User: A helix glutamate sits at the site where a nanobody is modelled against a Nudix hydrolase domain-containing protein from the Parcubacteria group.

Target: MKKFSPEEYYKSLPKKRMGSGVLFFNGKGEILVVKPNYKEGWILPGGTVDENESPLTAAVREVKEEIGLDISKLTLACVDYTPLVGGIKTEALQFVFTGGVLDDKHISQIKLQAEELDTFKFVFPSEALSILTHGLRARLPDCLKAIEKGTVIYRES

Starting nanobody: QVQLQESGGGLVQAGGSLRLSCAASGRTFSIGAMGWFRQAPGKEREFVAAIGWLLGFTKYVDSVKGRFTISRDNSKNTVYLEMNSLKPEDTAVYYCGAFDLLGGLSERPEDVDYWGQGTQVTVSS

The predicted pose of the binder on its target:
Amino acid sequence: MKKFSPEEYYKSLPKKRMGSGVLFFNGKGEILVVKPNYKEGWILPGGTVDENESPLTAAVREVKEEIGLDISKLTLACVDYTPLVGGIKTEALQFVFTGGVLDDKHISQIKLQAEELDTFKFVFPSEALSILTHGLRARLPDCLKAIEKGTVIYRES
Amino acid sequence: QVQLQESGGGLVQAGGSLRLSCAASGRTFSIGAMGWFRQAPGKEREFVAAIGWLLGFTKYVDSVKGRFTISRDNSKNTVYLEMNSLKPEDTAVYYCGAFDLLGGLSERPEDVDYWGQGTQVTVSS
């Protein structure tokens, strides 16, 4: 029997990237979307989960970094497994949380991270399905179901 | 912050119908679902029906399926409970409840974020 040190063993295990995104709504039921300056399409506030960071911690951190809000009360809506695409885009687990409805005070306090984001807007879910990037478009209906039903949906893309 | 006002209760003979209304006012923008619970004398408050804000999904306790219909009017921030084929067992105080969007819809009274004052429904045999 070959023995690895505990460190060698855990370093040898397959790994998957994780991403975190957050759905916020305004009082009309519109979804907050942001426009990155580095790719086409609109996205949710969020980003890659860092080493030794939970998806929830990443969601809170990215909201603060990208839109300037301190929102720690987030509820998980969806976990989505995304496979390897085109031999290059590695497989990942995508976590979508909701922070619920932003009131007018929070909306007035939004301050975008200018290095990565051009602008933001609120759009109805139907409009979001036409402007969000492909992965987000595909999972948004399940995220909305999960939020409304007070549950979590696991899915695979 | 949210006020809920029920109306439409009353006395009806078995087999009859009633329509309850619940209007929400105040800071209603965070409401993600609204519904109805009921409490008969000496019993715990129990779930009856609820409807979601975003997609309009409905949920009913088994004992009222096919007899009760929940609906909502988004322009009035109002939900309705159409009660048909009423039975004496339906006699209770009916409470409107509202759920914050963050928490989602639930059958549990302890998960309700805002309560109305209740309206009496009495079904005579």

How do they meet?

Expert: Every structure and binding outcome here comes from computation, not experiment. With each chain numbered sequentially, target Glu148 hydrogen-bonds to the binder's CDR2 backbone from Trp53 through Phe57. In CDR3, Leu101 rests against target Phe25, Gly100, Val101 and Ile147, and Leu102 against target Lys73, Thr98 and Gly99. Phe29 of CDR1 meets target Val101 and Asp103.

User: Is binding preserved when the binder carries Phe29Lys, Trp53Arg and Leu54Asp?

Expert: No, predicted binding is greatly reduced, and no reliable pose emerges. All three substitutions replace hydrophobic side chains with charged ones. Leu54 lies against target Phe25, a ring likely to suit aspartate poorly, but the individual effects cannot be separated.

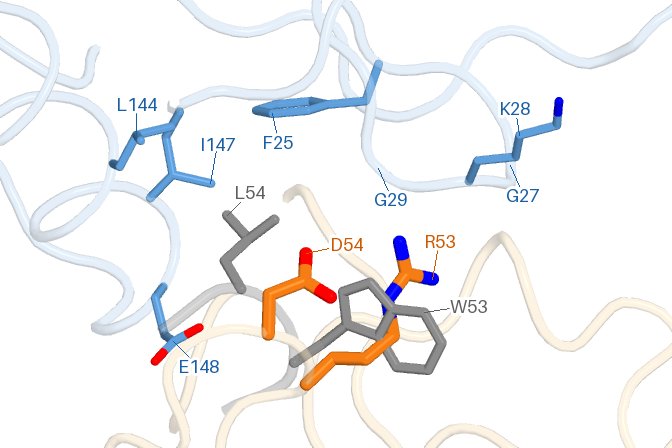
Leu54Asp and Trp53Arg overlaid on the parent's pose near target Phe25 and Glu148, with old side chains gray, new ones orange and target residues blue. Throughout, dashed lines are the polar contacts of just the one model drawn; some don't hold up in repeat predictions, and the text doesn't count them.

User: Would the Trp53Leu, Leu102Met mutant bind more weakly than the parent, or more strongly?

Expert: More strongly, the predictions suggest, so it becomes the parent. Leu53 only grazes target Glu148, losing the tryptophan's backbone hydrogen bond. Met102 keeps target Thr98 and Gly99, leaves Lys73, and trades a hydrogen bond to Thr75 for packing. Binder Phe29 loses its contacts, while Ser30 gains target Lys28 and Ile31 gains target Val101, so the benefit may be partly indirect.

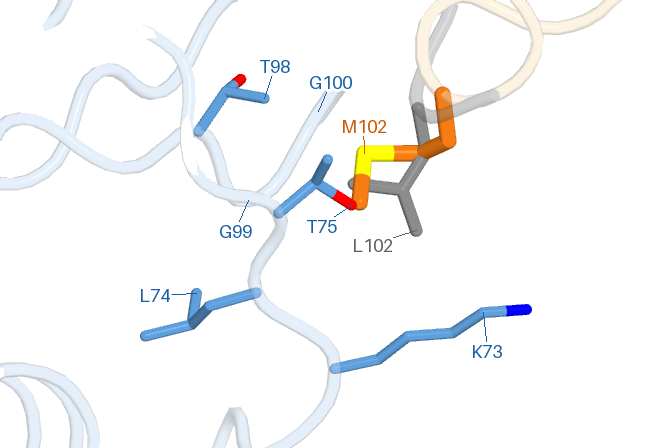
Leu102Met beside target Lys73, Thr75, Thr98 and Gly99.

User: Can you tell me whether Leu53Asp, Leu54Tyr and Gly104Phe damage the interface?

Expert: Yes, binding is expected to suffer badly, with no dependable placement. In the parent, Leu53, Leu54 and Gly104 all lie near target Glu148. Aspartate could repel that carboxylate, and the new rings could crowd its helix.

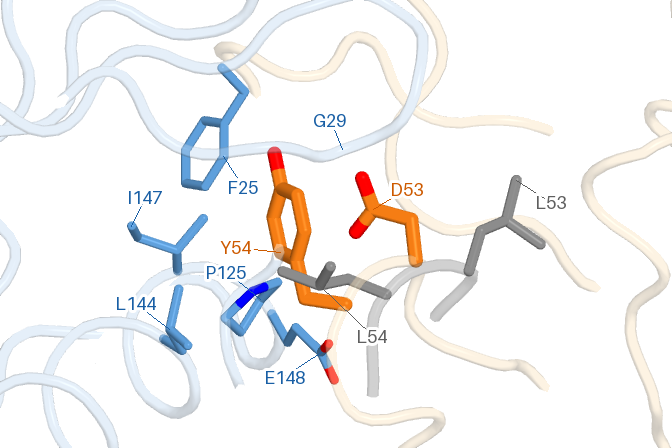
Leu54Tyr and Leu53Asp near target Phe25, Ile147 and Glu148.

User: Assess whether Gly56Arg with Met102Leu is likely to gain or lose affinity.

Expert: It is predicted to lose a great deal, and its pose is uncertain. The parent's Gly56 bonds through its backbone to target Glu148, while Met102 lies on target Thr75, Thr98 and Gly99. Leucine at 102 is accommodated in the starting design, so I suspect arginine fits this CDR2 loop poorly.

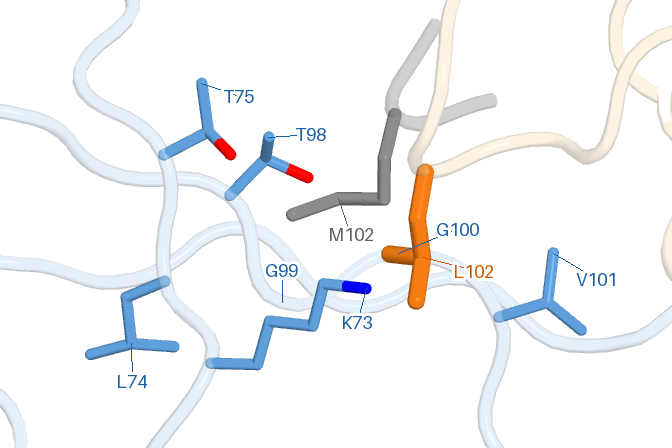
Met102Leu overlaid on the parent's pose near target Thr75, Thr98 and Gly99.

User: Is binding preserved with Leu55Gly, Gly56Arg and Met102Leu together?

Expert: Preserved and improved in the prediction, making this the new parent. Gly55 gives up leucine's packing on target Leu144, Lys145 and Glu148 but keeps the backbone bond to Glu148, which Arg56 merely brushes. The pose shifts: Leu102 meets target Lys73 and Thr75, Leu53 reaches target Val101 and Ile147, and Phe29 finds target His106, while Ser30 and Ile31 lose their recent contacts.

Only Leu55Gly distinguishes this from the previous mutant, so it accounts for the rescue. Perhaps the loop needs a glycine's flexibility at either 55 or 56.

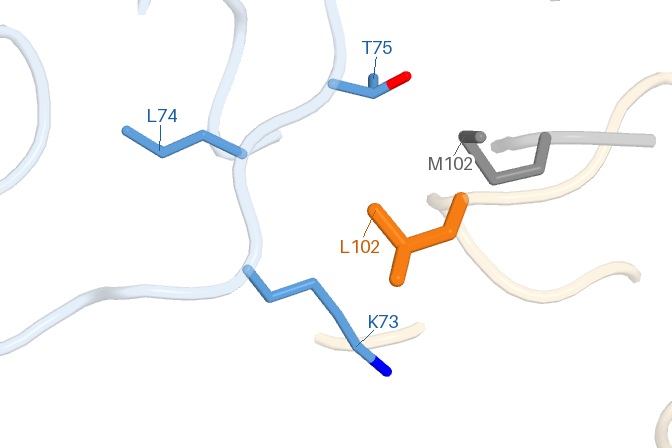
Met102Leu near target Lys73 and Thr75, with the old binder overlaid on the new pose.

User: Would Phe29Asp, Leu54Ile and Phe57Tyr make binding weaker or stronger?

Expert: Weaker, by prediction. Asp29 loses the ring's contact with target His106, and framework Ser75 loses its hydrogen bonding to target Gly27. Ile54 and Tyr57 retain their predecessors' partners, with Ile54 adding target Leu144. That points tentatively to Phe29Asp.

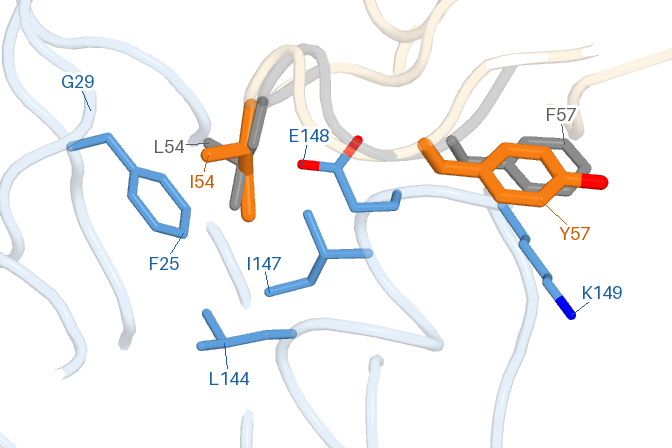
Leu54Ile and Phe57Tyr near target Phe25, Leu144, Glu148 and Lys149.

User: Do Leu53Tyr, Leu102Tyr and Gly104Thr damage the interface?

Expert: Yes, modelled binding suffers severely, leaving no trustworthy pose. Tyrosines may be too bulky where Leu53 meets target Val101 and Ile147 and where Leu102 meets target Lys73 and Thr75. Threonine also adds a branched side chain near target Gly150.

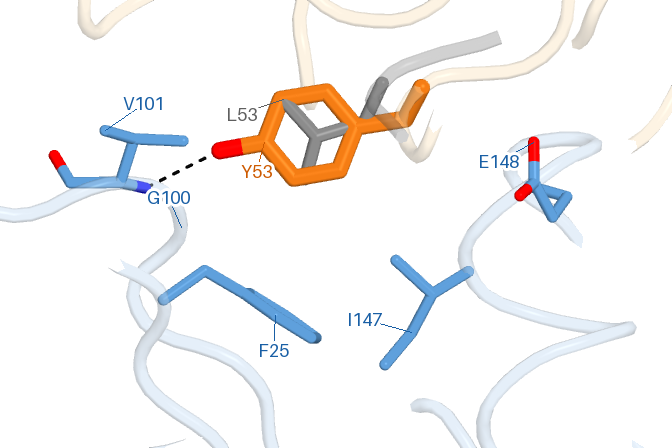
Leu53Tyr among target Phe25, Val101 and Ile147.

User: Is the Arg56Gly, Phe99Tyr mutant likely to gain or lose affinity?

Expert: It is expected to lose affinity. Gly56 regains a backbone bond to target Glu148, but Phe57 loses its own, and Ser75 releases target Gly27. Neither ring at binder position 99 touches the target steadily. Arginine's charge might help near the glutamate, or tyrosine might disturb CDR3 internally.

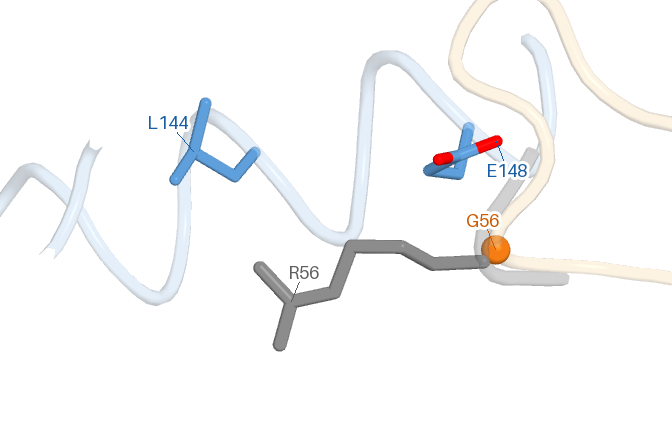
Arg56Gly beside target Leu144 and Glu148.

User: Is binding preserved with Leu53Lys and Leu101His?

Expert: No, computed binding falls steeply, and no convincing complex forms. In the parent, Leu53 covers target Val101 and Ile147, and Leu101 covers target Lys73, Gly99 and Gly100. Burying charged or polar groups there probably costs their hydration with little return.

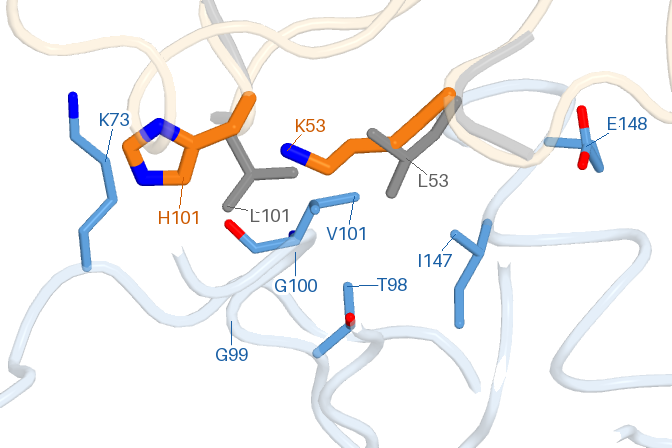
Leu101His and Leu53Lys overlaid on the parent's pose near target Gly99, Gly100, Val101 and Ile147.

User: Would Ser30Gly bind more weakly or more strongly?

Expert: Probably neither; the predictions are roughly equal, and the parent stays. Both serine and glycine only skim target Lys73, so the hydroxyl seems dispensable here. Binder Phe29 gains packing, including on target Ile71 and Val101, while Ser75 and Leu101 lose some contact.

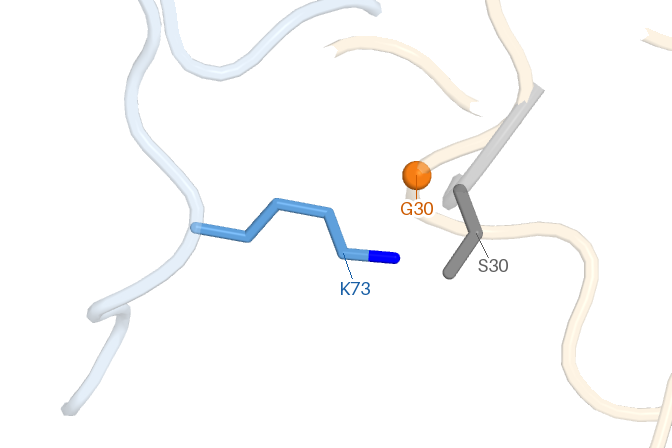
Ser30Gly beside target Lys73.

User: Can you tell me whether Leu101Thr damages the interface?

Expert: Yes, predicted binding suffers greatly. Threonine gains a hydrogen bond to target Thr75 but forfeits leucine's packing on target Lys73, Gly99 and Gly100. Binder Phe29 and Ser75 also lose their partners. Glycines leave the target backbone exposed, and a long nonpolar side chain apparently covers it better than a short polar one.

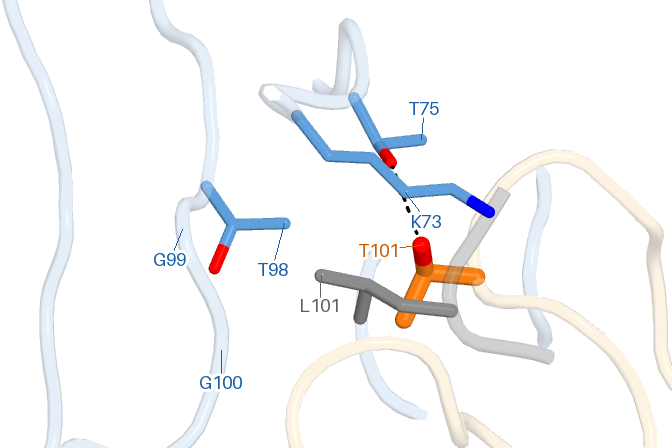
Leu101Thr near target Lys73, Thr75, Gly99 and Gly100.

User: Assess whether Gly104His is likely to gain or lose affinity.

Expert: It is predicted to gain, and it becomes the parent. Histidine only lightly touches target Lys149 and Gly150, where glycine skims Gly150. Elsewhere, backbone bonds form between Leu105 and target Lys149 and between Leu53 and target Glu148, though Phe57 loses its bond to Glu148. Histidine may act by steadying CDR3 against the helix end.

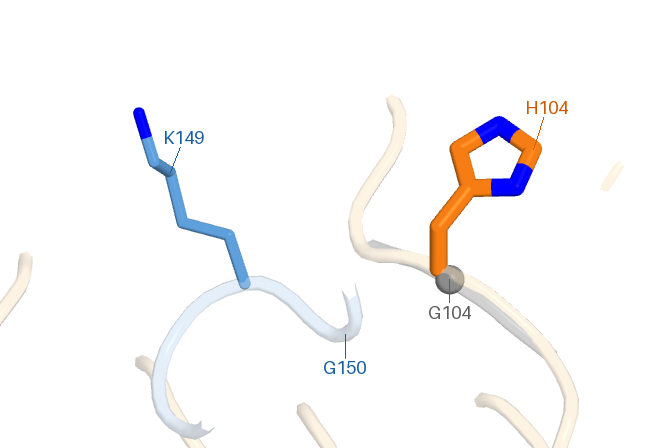
Gly104His beside target Lys149 and Gly150.

User: Is binding preserved with Phe57Tyr alone?

Expert: Yes, essentially preserved in the model, and the parent keeps Phe57. Either ring lies against target Glu148 and Lys149, so the hydroxyl appears to add little. This suggests the earlier loss involving Phe57Tyr comes from its companion substitutions.

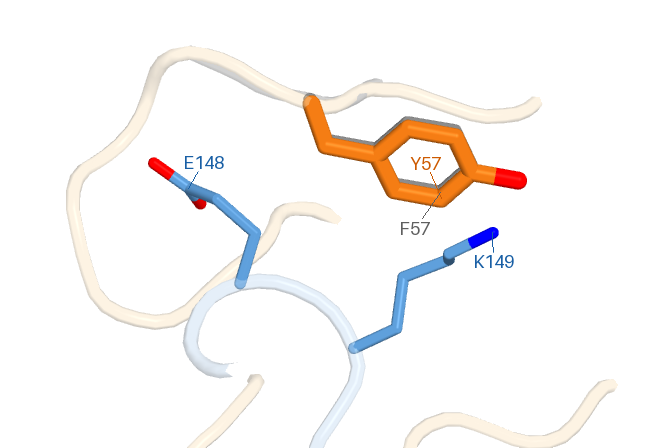
Phe57Tyr beside target Glu148 and Lys149.

User: Would Gly52Val, Leu54Ile and Gly103Tyr make binding weaker or stronger?

Expert: Much weaker, by prediction, with no settled pose. Gly52 sits at the edge of target Glu148, and Gly103 by target Gly150, so larger residues could crowd or reshape both loops. Ile54 keeps its hold on target Phe25 and Glu148 in an earlier mutant, making the glycine replacements likelier causes.

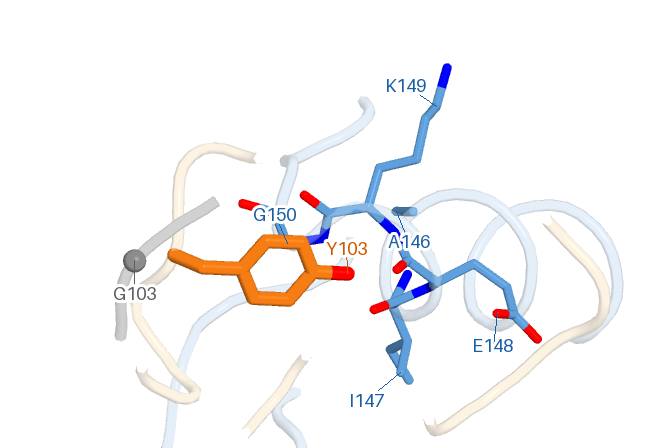
Gly103Tyr overlaid on the parent's pose near target Ala146 through Gly150.

User: Do Ser30Ile and Leu53Glu damage the interface?

Expert: Yes, binding is expected to suffer heavily, and the placement is unreliable. Isoleucine lacks the hydroxyl that bonds to target Lys73 in this parent. Glu53 would put negative charge on target Val101 and Ile147, next to Glu148, plausibly the greater cost.

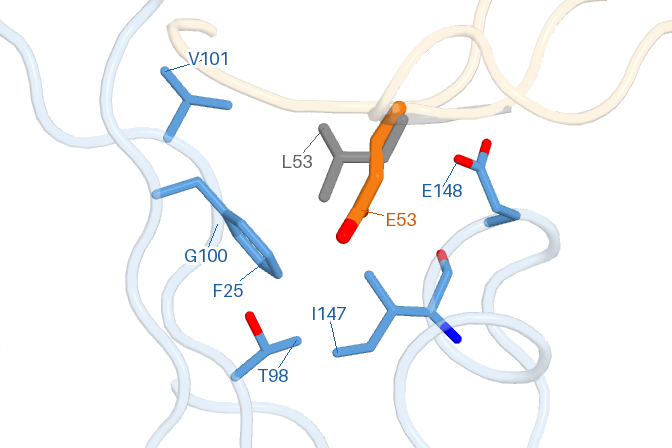
Leu53Glu overlaid on the parent's pose near target Val101, Ile147 and Glu148.

User: Is Leu54Pro with Asp100Ala likely to gain or lose affinity?

Expert: A large loss is predicted, with no credible pose. Leu54 touches target Phe25 and bonds through its backbone to Glu148, and proline has no amide hydrogen to donate. Alanine removes Asp100's salt bridge with target Lys73. Either could explain the drop.

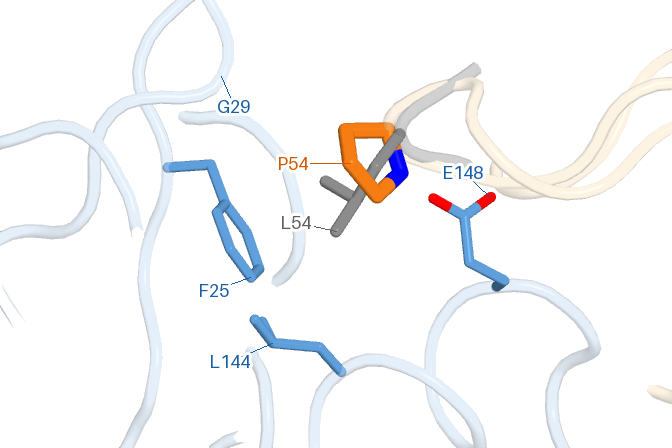
Leu54Pro overlaid on the parent's pose near target Phe25 and Glu148.

User: Which design is best overall?

Expert: The parent carrying Trp53Leu, Leu55Gly, Gly56Arg and Gly104His, with position 102 back to leucine. Its predicted binding is far better than the starting design's, and its interface is modelled with confidence.

Final nanobody: QVQLQESGGGLVQAGGSLRLSCAASGRTFSIGAMGWFRQAPGKEREFVAAIGLLGRFTKYVDSVKGRFTISRDNSKNTVYLEMNSLKPEDTAVYYCGAFDLLGHLSERPEDVDYWGQGTQVTVSS

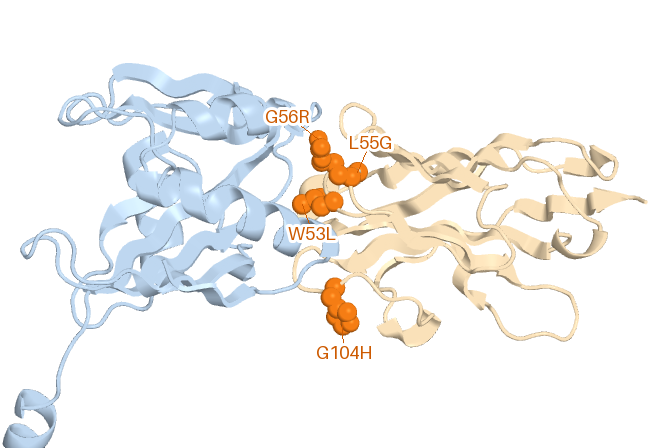
The whole final complex, with the target pale blue, the binder pale orange and side chains that differ from the start as orange spheres.

User: What does this target want from a binder?

Expert: The predictions favor a CDR2 backbone that hydrogen-bonds to target Glu148, apparently helped by glycine at 55 when arginine occupies 56. They also favor leucines: Leu53 on target Val101 and Ile147, Leu54 on target Phe25, Leu102 on target Lys73 and Thr75, and, most directly supported, Leu101 over target Gly99 and Gly100. Histidine outperforms glycine at binder position 104, and 57 accepts phenylalanine or tyrosine. Phe29 on target His106 and Asp100 opposite target Lys73 look worth keeping.

They disfavor threonine at binder position 101. On the less certain evidence of combined substitutions, they also disfavor charge at 53 or 54, proline at 54, tyrosine in place of the interface leucines, and bulk at Gly52 or Gly103.